# Substitutions in a minibinder against dephospho-CoA kinase

The target was dephospho-CoA kinase from Bacillota.

Target sequence: MIAGLTGGIASGKSTVSRMFVALGARLVDADQVAREVVEPGTEGLEELTAAFGKDILQADGQLDRKKLGARVFGRSDQLAKLNAIVHPRVRARMAELTGEILEGDPRAVVLWDVPLLIEGGLVEQVDVCILVWVPEKVQLRRLMSRNGLSAEEAMARIRSQMPLDEKRRYADYVIDNSGDLAWTRQQVERVWQALCDRRTGA

Starting binder: SAFLEYLEDPAMSKAFAELRAFMDPGLDDDADGPATPAEDRRVYRSAIAAFERALRENDFTPFQREIVRGFIRIVRRWLAEA

Predicted complex (target, then binder):
Amino acid sequence: MIAGLTGGIASGKSTVSRMFVALGARLVDADQVAREVVEPGTEGLEELTAAFGKDILQADGQLDRKKLGARVFGRSDQLAKLNAIVHPRVRARMAELTGEILEGDPRAVVLWDVPLLIEGGLVEQVDVCILVWVPEKVQLRRLMSRNGLSAEEAMARIRSQMPLDEKRRYADYVIDNSGDLAWTRQQVERVWQALCDRRTGA
Amino acid sequence: SAFLEYLEDPAMSKAFAELRAFMDPGLDDDADGPATPAEDRRVYRSAIAAFERALRENDFTPFQREIVRGFIRIVRRWLAEA
Repeated sequence: MIAGLTGGIASGKSTVSRMFVALGARLVDADQVAREVVEPGTEGLEELTAAFGKDILQADGQLDRKKLGARVFGRSDQLAKLNAIVHPRVRARMAELTGEILEGDPRAVVLWDVPLLIEGGLVEQVDVCILVWVPEKVQLRRLMSRNGLSAEEAMARIRSQMPLDEKRRYADYVIDNSGDLAWTRQQVERVWQALCDRRTGA
Repeated sequence: SAFLEYLEDPAMSKAFAELRAFMDPGLDDDADGPATPAEDRRVYRSAIAAFERALRENDFTPFQREIVRGFIRIVRRWLAEA
């Protein structure tokens, strides 16, 4: 089965993802895949370089993500051009990795770790959706205290994505990650048991 | 500032979120656990002060100014609850 894991900025989704993997989930990480499809020597990086110029590369040949981001920032046509190169490669690679896992173990719980699962439309491709949720005030605190963002930048980032409370409508399971780690782990364990029961039909 | 311009236009707001996910995937690393009430109050006071300073020091459009005032109202509510 495919379980989608999503959340919002600063919700602590990586912590929850690691807990599921420790219980036996097989991880397909969309951010890692996005990096892989544009590594040096890939067709993805060749297409990006052709589309945006060689100056988007660092001295070591790696993609300069900050420079490319700055070039497309505020320009929806340029962002669409970027996404048209990257998104199909990410989707193809995620499907390939998922197929390999299920071929080796047809009973696997494949965890798709996808930050914008709902906004990006990938939620339609999963069997269940798991939301890592925190109150908006916790998002602001974490971004300012932990990540050192200004209040303006933190609030703009929170408000640029679908509110976490709205994302609950798409979720089959919600994990409240605003408390301590033990409380988060108890919720993860309960969801894991539900996934295992769903997989076996028990 | 440039960040507020994205909130004025829903298409730009979505584009900004997609771009940040591509550029900065590490911002959602680890959970810290709960903050103390004192830490929450400090952060919320700091945020309100920053937004109030931004209103004084920037030539915002009327719409941008109202967005920032909305942020102040929300964070003041959180401060009162903390």

All structures and binding effects here were computed rather than measured, and may be mistaken.

## Candidate 1: K14->Y and D32->E

Binder K14, in helix 2, had no steady partner, while loop residue D32 grazed target R141, R142 and R146. According to the model, the pair probably raised affinity greatly, and this became the current lead. The binder shifted, with Y14 against target Q161 and M162 and a backbone hydrogen bond linking E32 to target R142. The ring plausibly buried more surface, though neither substitution was tested alone.

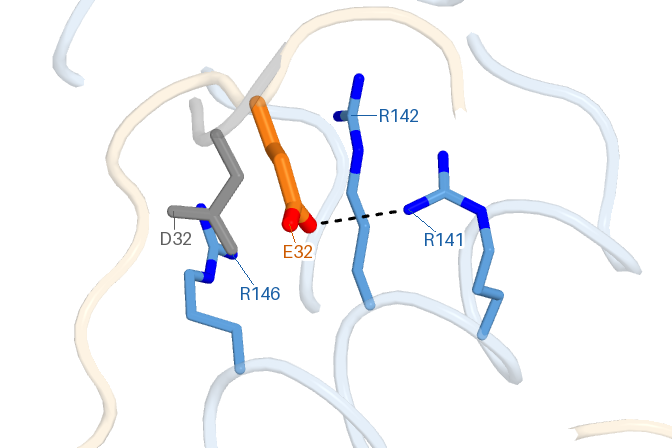
D32->E, with the old side chain gray, the new one orange, and target R141, R142 and R146 blue. In every panel, a dashed line is a polar contact in that particular model; a bond that most other predictions lack is treated as absent in the text.

## Candidate 2: A35->S and F71->N

Binder loop residue A35 rested on target R141, and F71, in helix 4, on target M155 and R159. The computed verdict was a loss, and the current lead stayed. S35 added a hydrogen bond to target R141, but N71 reached only target M155. Replacing a broad hydrophobic ring with a small amide probably cost more than that bond returned.

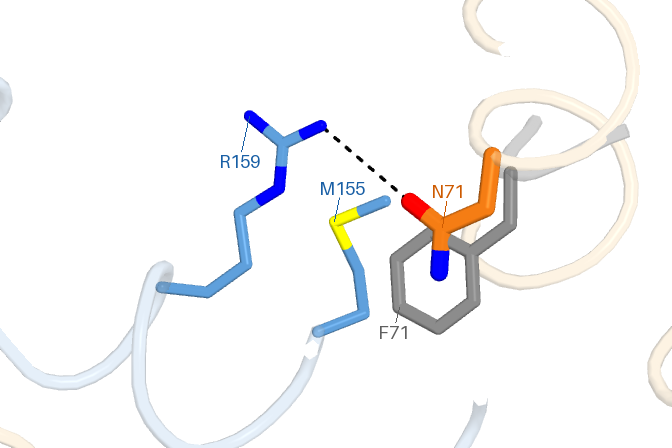
F71->N beside target M155 and R159.

## Candidate 3: Y14->M, A15->Y and A50->Y

In binder helix 2, Y14 contacted target Q161 and M162, and A15 brushed target L79. A50, in helix 3, skimmed target A151 and E152. The prediction flagged a large drop in affinity. No reliable pose emerged, so crowding by the two new tyrosines was only a possible explanation.

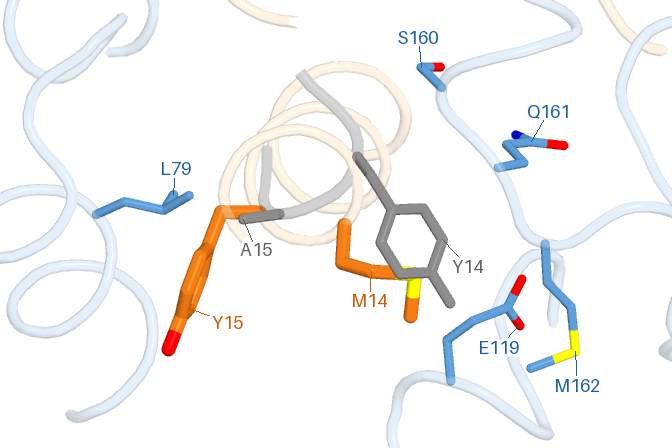
A15->Y and Y14->M among target L79, E119, S160, Q161 and M162.

## Candidate 4: F22->D and A35->K

Binder F22, in helix 2, lay against target L63 and R65, and loop residue A35 against target R141. Predicted affinity stood below that of the current lead. D22 sat near the like charge of target D31, and K35 found no stable contact. Lost packing and electrostatic repulsion probably both contributed.

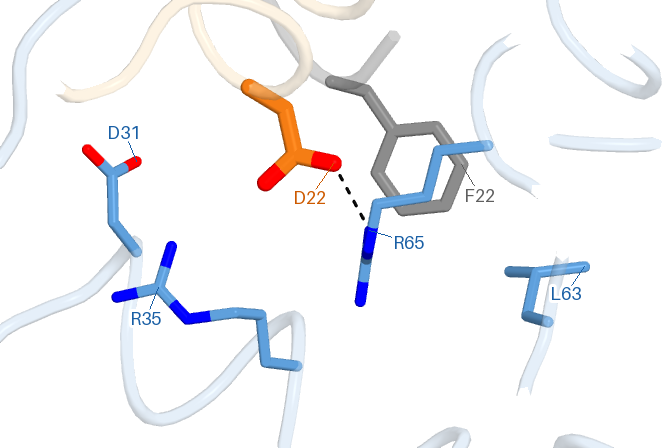
F22->D with target D31, R35, L63 and R65.

## Candidate 5: D28->E and A31->P

In the binder loop, D28 had no lasting contact, while A31 met target T15 through packing and a backbone hydrogen bond. Binding was predicted to be essentially unchanged, and neither substitution was kept. E28 remained free and P31 only brushed target T15, suggesting that the bond was dispensable.

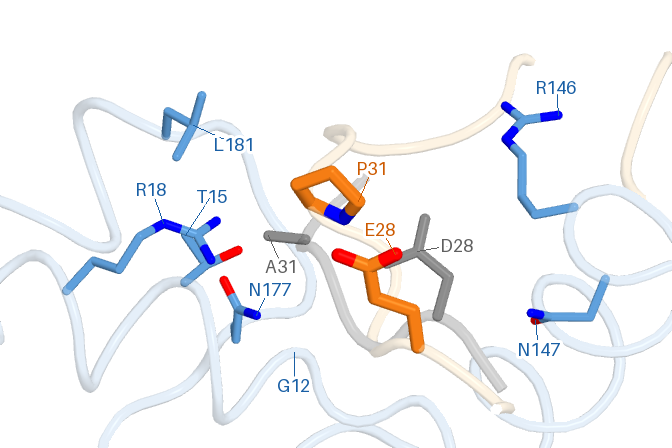
A31->P and D28->E with target G12, T15, R18 and R146.

## Candidate 6: F16->I and V75->F

Binder F16, in helix 2, nestled against target F73, G74, R75 and L79, while V75, in helix 4, scarcely reached target L140 and M155. The model suggested that the pair sharply lowered affinity. F75 made fuller contact with both its neighbors, but I16 retained only target F73. Branched isoleucine probably could not cover the same surface as a ring, although bulk at binder position 75 may also have hurt.

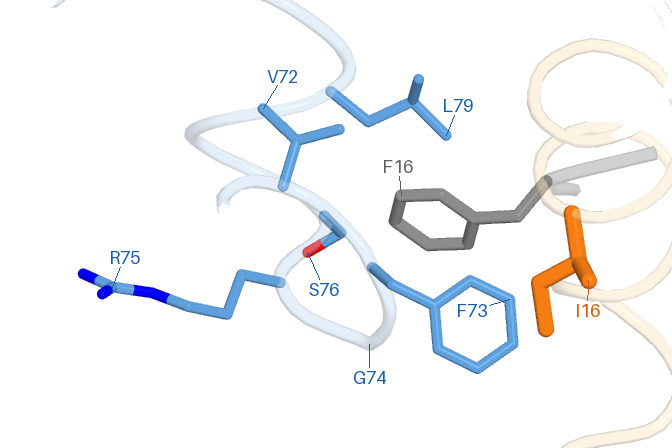
F16->I beside target F73, G74, R75 and L79.

## Candidate 7: F3->E, Y44->K and A50->R

Binder F3, in helix 1, leaned on target E152. In helix 3, Y44 lay along target K137 and hydrogen-bonded to its backbone, and A50 grazed target A151 and E152. The modelled result was a heavy loss. There was no dependable pose to inspect, but E3 and K44 would each have replaced a ring with a charge matching its target neighbor, a plausible source of repulsion.

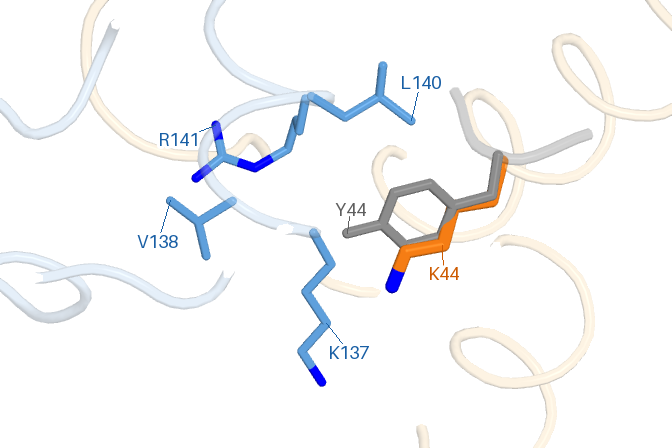
Y44->K, laid onto the earlier design's pose, with target K137, V138, L140 and R141.

## Candidate 8: F3->K and E18->I

Binder F3 touched target E152, while E18, in helix 2, hydrogen-bonded to target H87 and contacted target L116. Computed affinity fell steeply. K3 formed a salt bridge with target E153, but I18 could only rest against target H87, and binder Y14 lost target Q161 and M162. One new charge pair apparently could not offset the disturbance along helix 2.

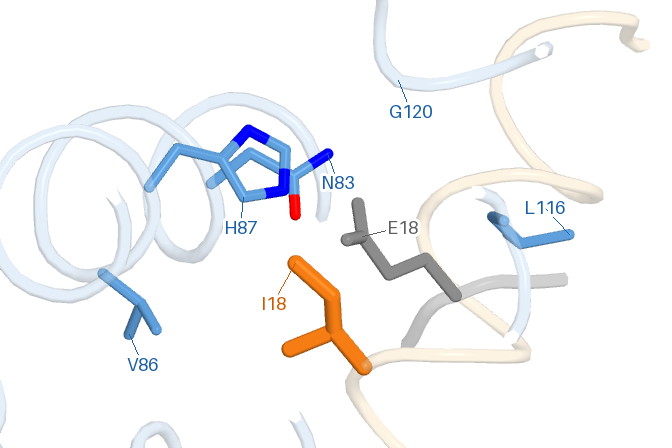
E18->I among target N83, V86, H87 and L116.

## Candidate 9: F3->K, P25->Y and V75->W

Binder F3 sat on target E152, loop residue P25 lightly touched target R35, and V75 skimmed target L140 and M155. Expected affinity ended far below that of the current lead. The model could not place this binder with confidence, leaving no contacts to explain the result.

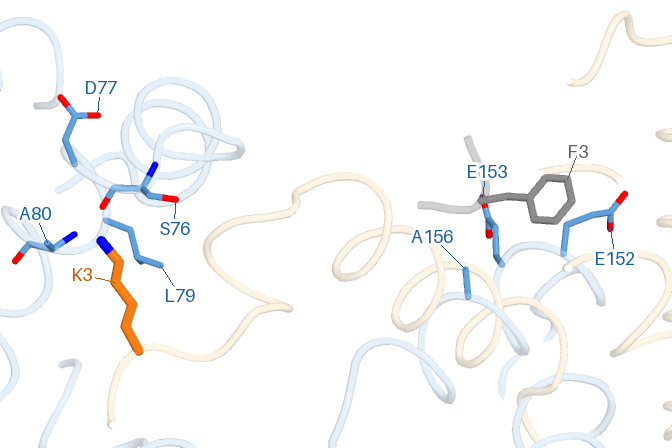
F3->K, laid onto the earlier design's pose, with target residues including E152, E153 and A156.

## Candidate 10: P34->S, A35->L and F51->E

In the binder loop, P34 met target G179 and D180, and A35 met target R141. F51, in helix 3, covered target A151, E152 and M155. The prediction was for much weaker binding. No trustworthy pose resulted. A carboxylate beside target E152, on a largely nonpolar patch, was a likely liability, though the loop changes could have contributed.

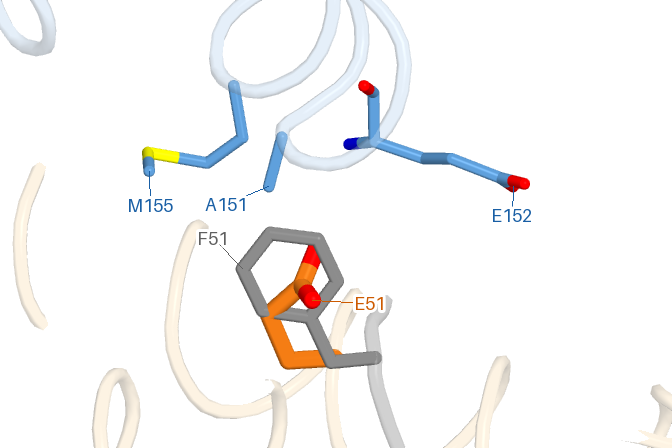
F51->E beside target A151, E152 and M155.

## Candidate 11: M12->Q, A21->R and A35->S

In binder helix 2, M12 contacted target G74 and A21 just reached target L116, while loop residue A35 rested on target R141. By the model's estimate, the three probably raised affinity, and all were carried into the current lead. Q12 had no steady partner, R21 formed a salt bridge with target D31 and lay against target P115, and S35 hydrogen-bonded to target R141. Arginine's reach and charge seemed well suited to this acidic spot, but its share of the gain was not isolated.

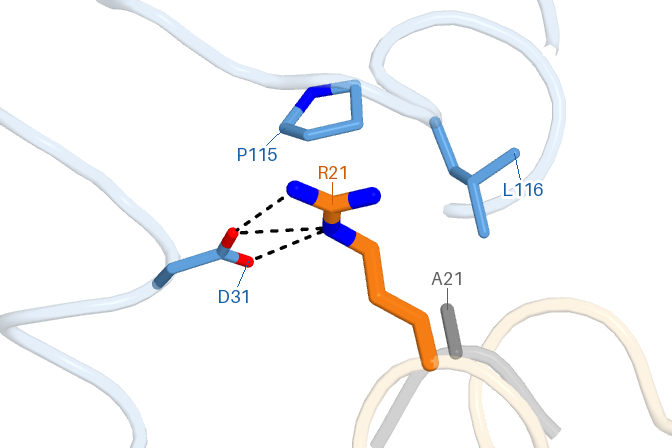
A21->R with target D31, P115 and L116.

## Candidate 12: D28->E and P34->V

In the current lead's loop, D28 skirted target G8 through S11, and a backbone hydrogen bond joined P34 to target R146. The computed verdict was neutral, so the pair was set aside. E28 made no stable contact, while V34 preserved the bond and touched target G179. A backbone interaction could plausibly tolerate this change of side chain.

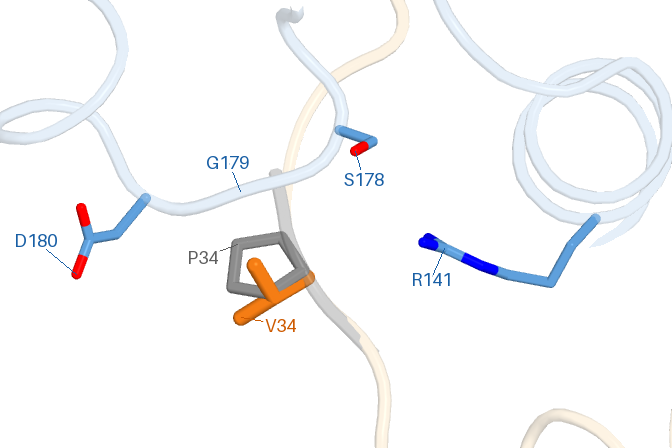
P34->V near target R141, S178, G179 and D180.

## Candidate 13: P34->I, E39->V and V75->I

Binder P34 had its backbone bond to target R146, E39 in helix 3 hydrogen-bonded to target S145, and V75 grazed target L140 and M155. The model flagged affinity as sharply down. The binder shifted, none of the new residues held a steady contact, and helix 1 lost several interactions. Two branched side chains near the junction of the loop and helix 3 may have disrupted its hydrogen bonding.

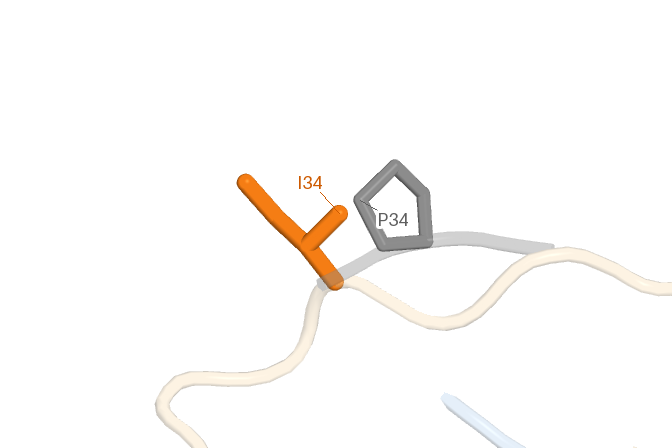
P34->I, with the old binder laid onto the new pose and no target residue close enough to draw.

## Candidate 14: A31->Q and W78->K

Binder loop residue A31 contacted target R142 and R146, while W78, in helix 4, spanned target E136, K137, L140 and M155. Predicted affinity lay far beneath that of the current lead. No convincing pose was found. Lysine probably could not replace the indole's broad packing, and would have brought positive charge near target K137.

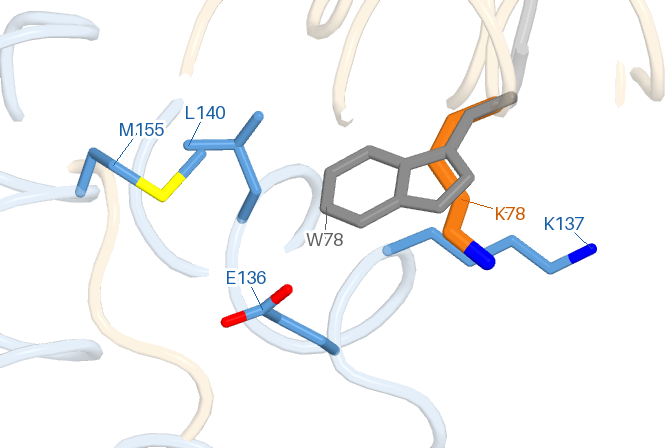
W78->K, laid onto the earlier design's pose, with target E136, K137, L140 and M155.

## Candidate 15: A2->H, R20->T and F51->L

Binder A2, in helix 1, brushed target E153 and A156, and R20, in helix 2, lay on target F73. F51 covered target A151, E152 and M155. Modelled binding weakened greatly. H2 now met target F73 as helix 1 changed partners, T20 met target R157, and L51 lost target M155. Either the rearrangement or leucine's shorter reach could have been responsible.

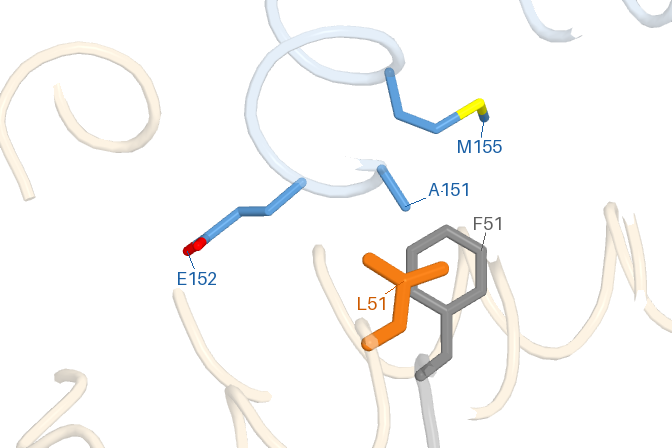
F51->L with target A151, E152 and M155.

## Candidate 16: F16->W and A31->V

Binder F16 lay against target F73, G74, R75 and L79, and A31 against target R142 and R146. In the model, the pair probably left affinity about the same, and it was not adopted. W16 kept the old contacts and added target V72 and S76, while V31 made only glancing ones. The site seemed to accept a larger ring, though opposing effects might have cancelled.

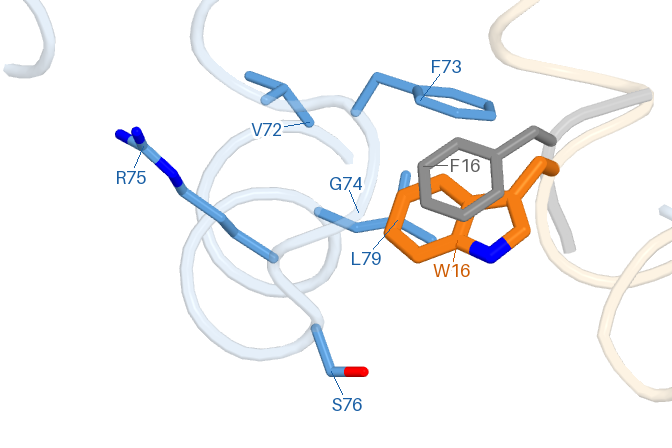
F16->W among target V72, F73, G74, R75, S76 and L79.

## Candidate 17: Y14->M and E18->K

Binder Y14 stretched along target S160 through P163, while E18 hydrogen-bonded to target H87 and touched target L116. The calculation returned a neutral verdict, and the current lead was retained. M14 still contacted target S160 and Q161, and K18 kept target L116 but lost the bond. New packing by binder F22 on target V38 and V86 may have compensated. This tolerance also pointed toward the added tyrosines as the trouble in candidate 3.

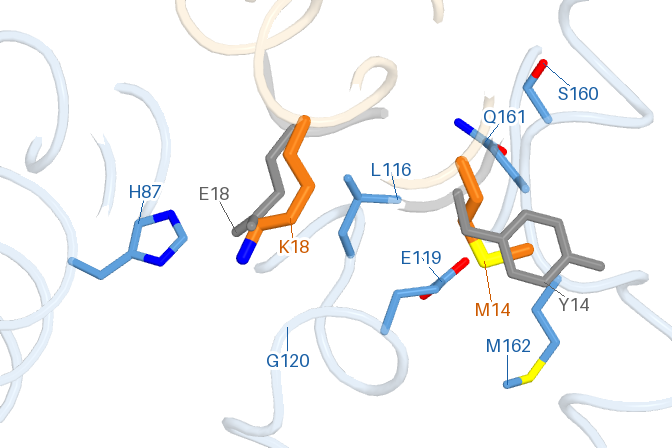
Y14->M and E18->K with target H87, L116, S160, Q161 and M162.

## The design with M12->Q, K14->Y, A21->R, D32->E and A35->S

Candidate 11 was the best overall, with a confidently modelled interface and predicted binding far better than the starting design's.

Final sequence: SAFLEYLEDPAQSYAFAELRRFMDPGLDDDAEGPSTPAEDRRVYRSAIAAFERALRENDFTPFQREIVRGFIRIVRRWLAEA

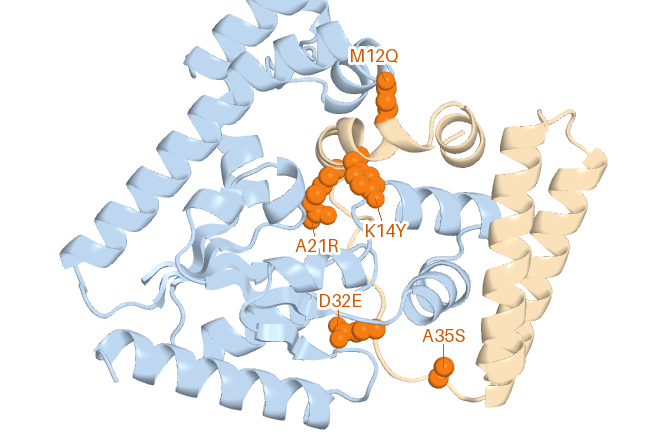
The final complex, with the target pale blue, the binder pale orange and side chains that differ from the start as orange spheres.

## What the predictions favored

The predictions favored aromatic binder residues across the interface: F16 by target F73 and L79, F22 by target L63 and R65, Y44 on target K137, and F51, F71 and W78 around target M155. Every candidate that gave up one of these rings, or that of binder F3, fared worse, although each carried other substitutions too.

Around them, the model preferred tyrosine or methionine at binder position 14, against target Q161. The best design also paired binder R21 with target D31, binder S35 and D40 with target R141, and binder E39 with target S145. Binder loop positions 28, 31 and 34 tolerated some variation.

The changes to avoid, on these predictions, were trading a ring for a smaller or charged side chain and placing like charges beside target D31, K137 or E152. Enlarging binder A50 or V75 also accompanied large predicted losses every time, so a light contact was no guarantee of room to grow.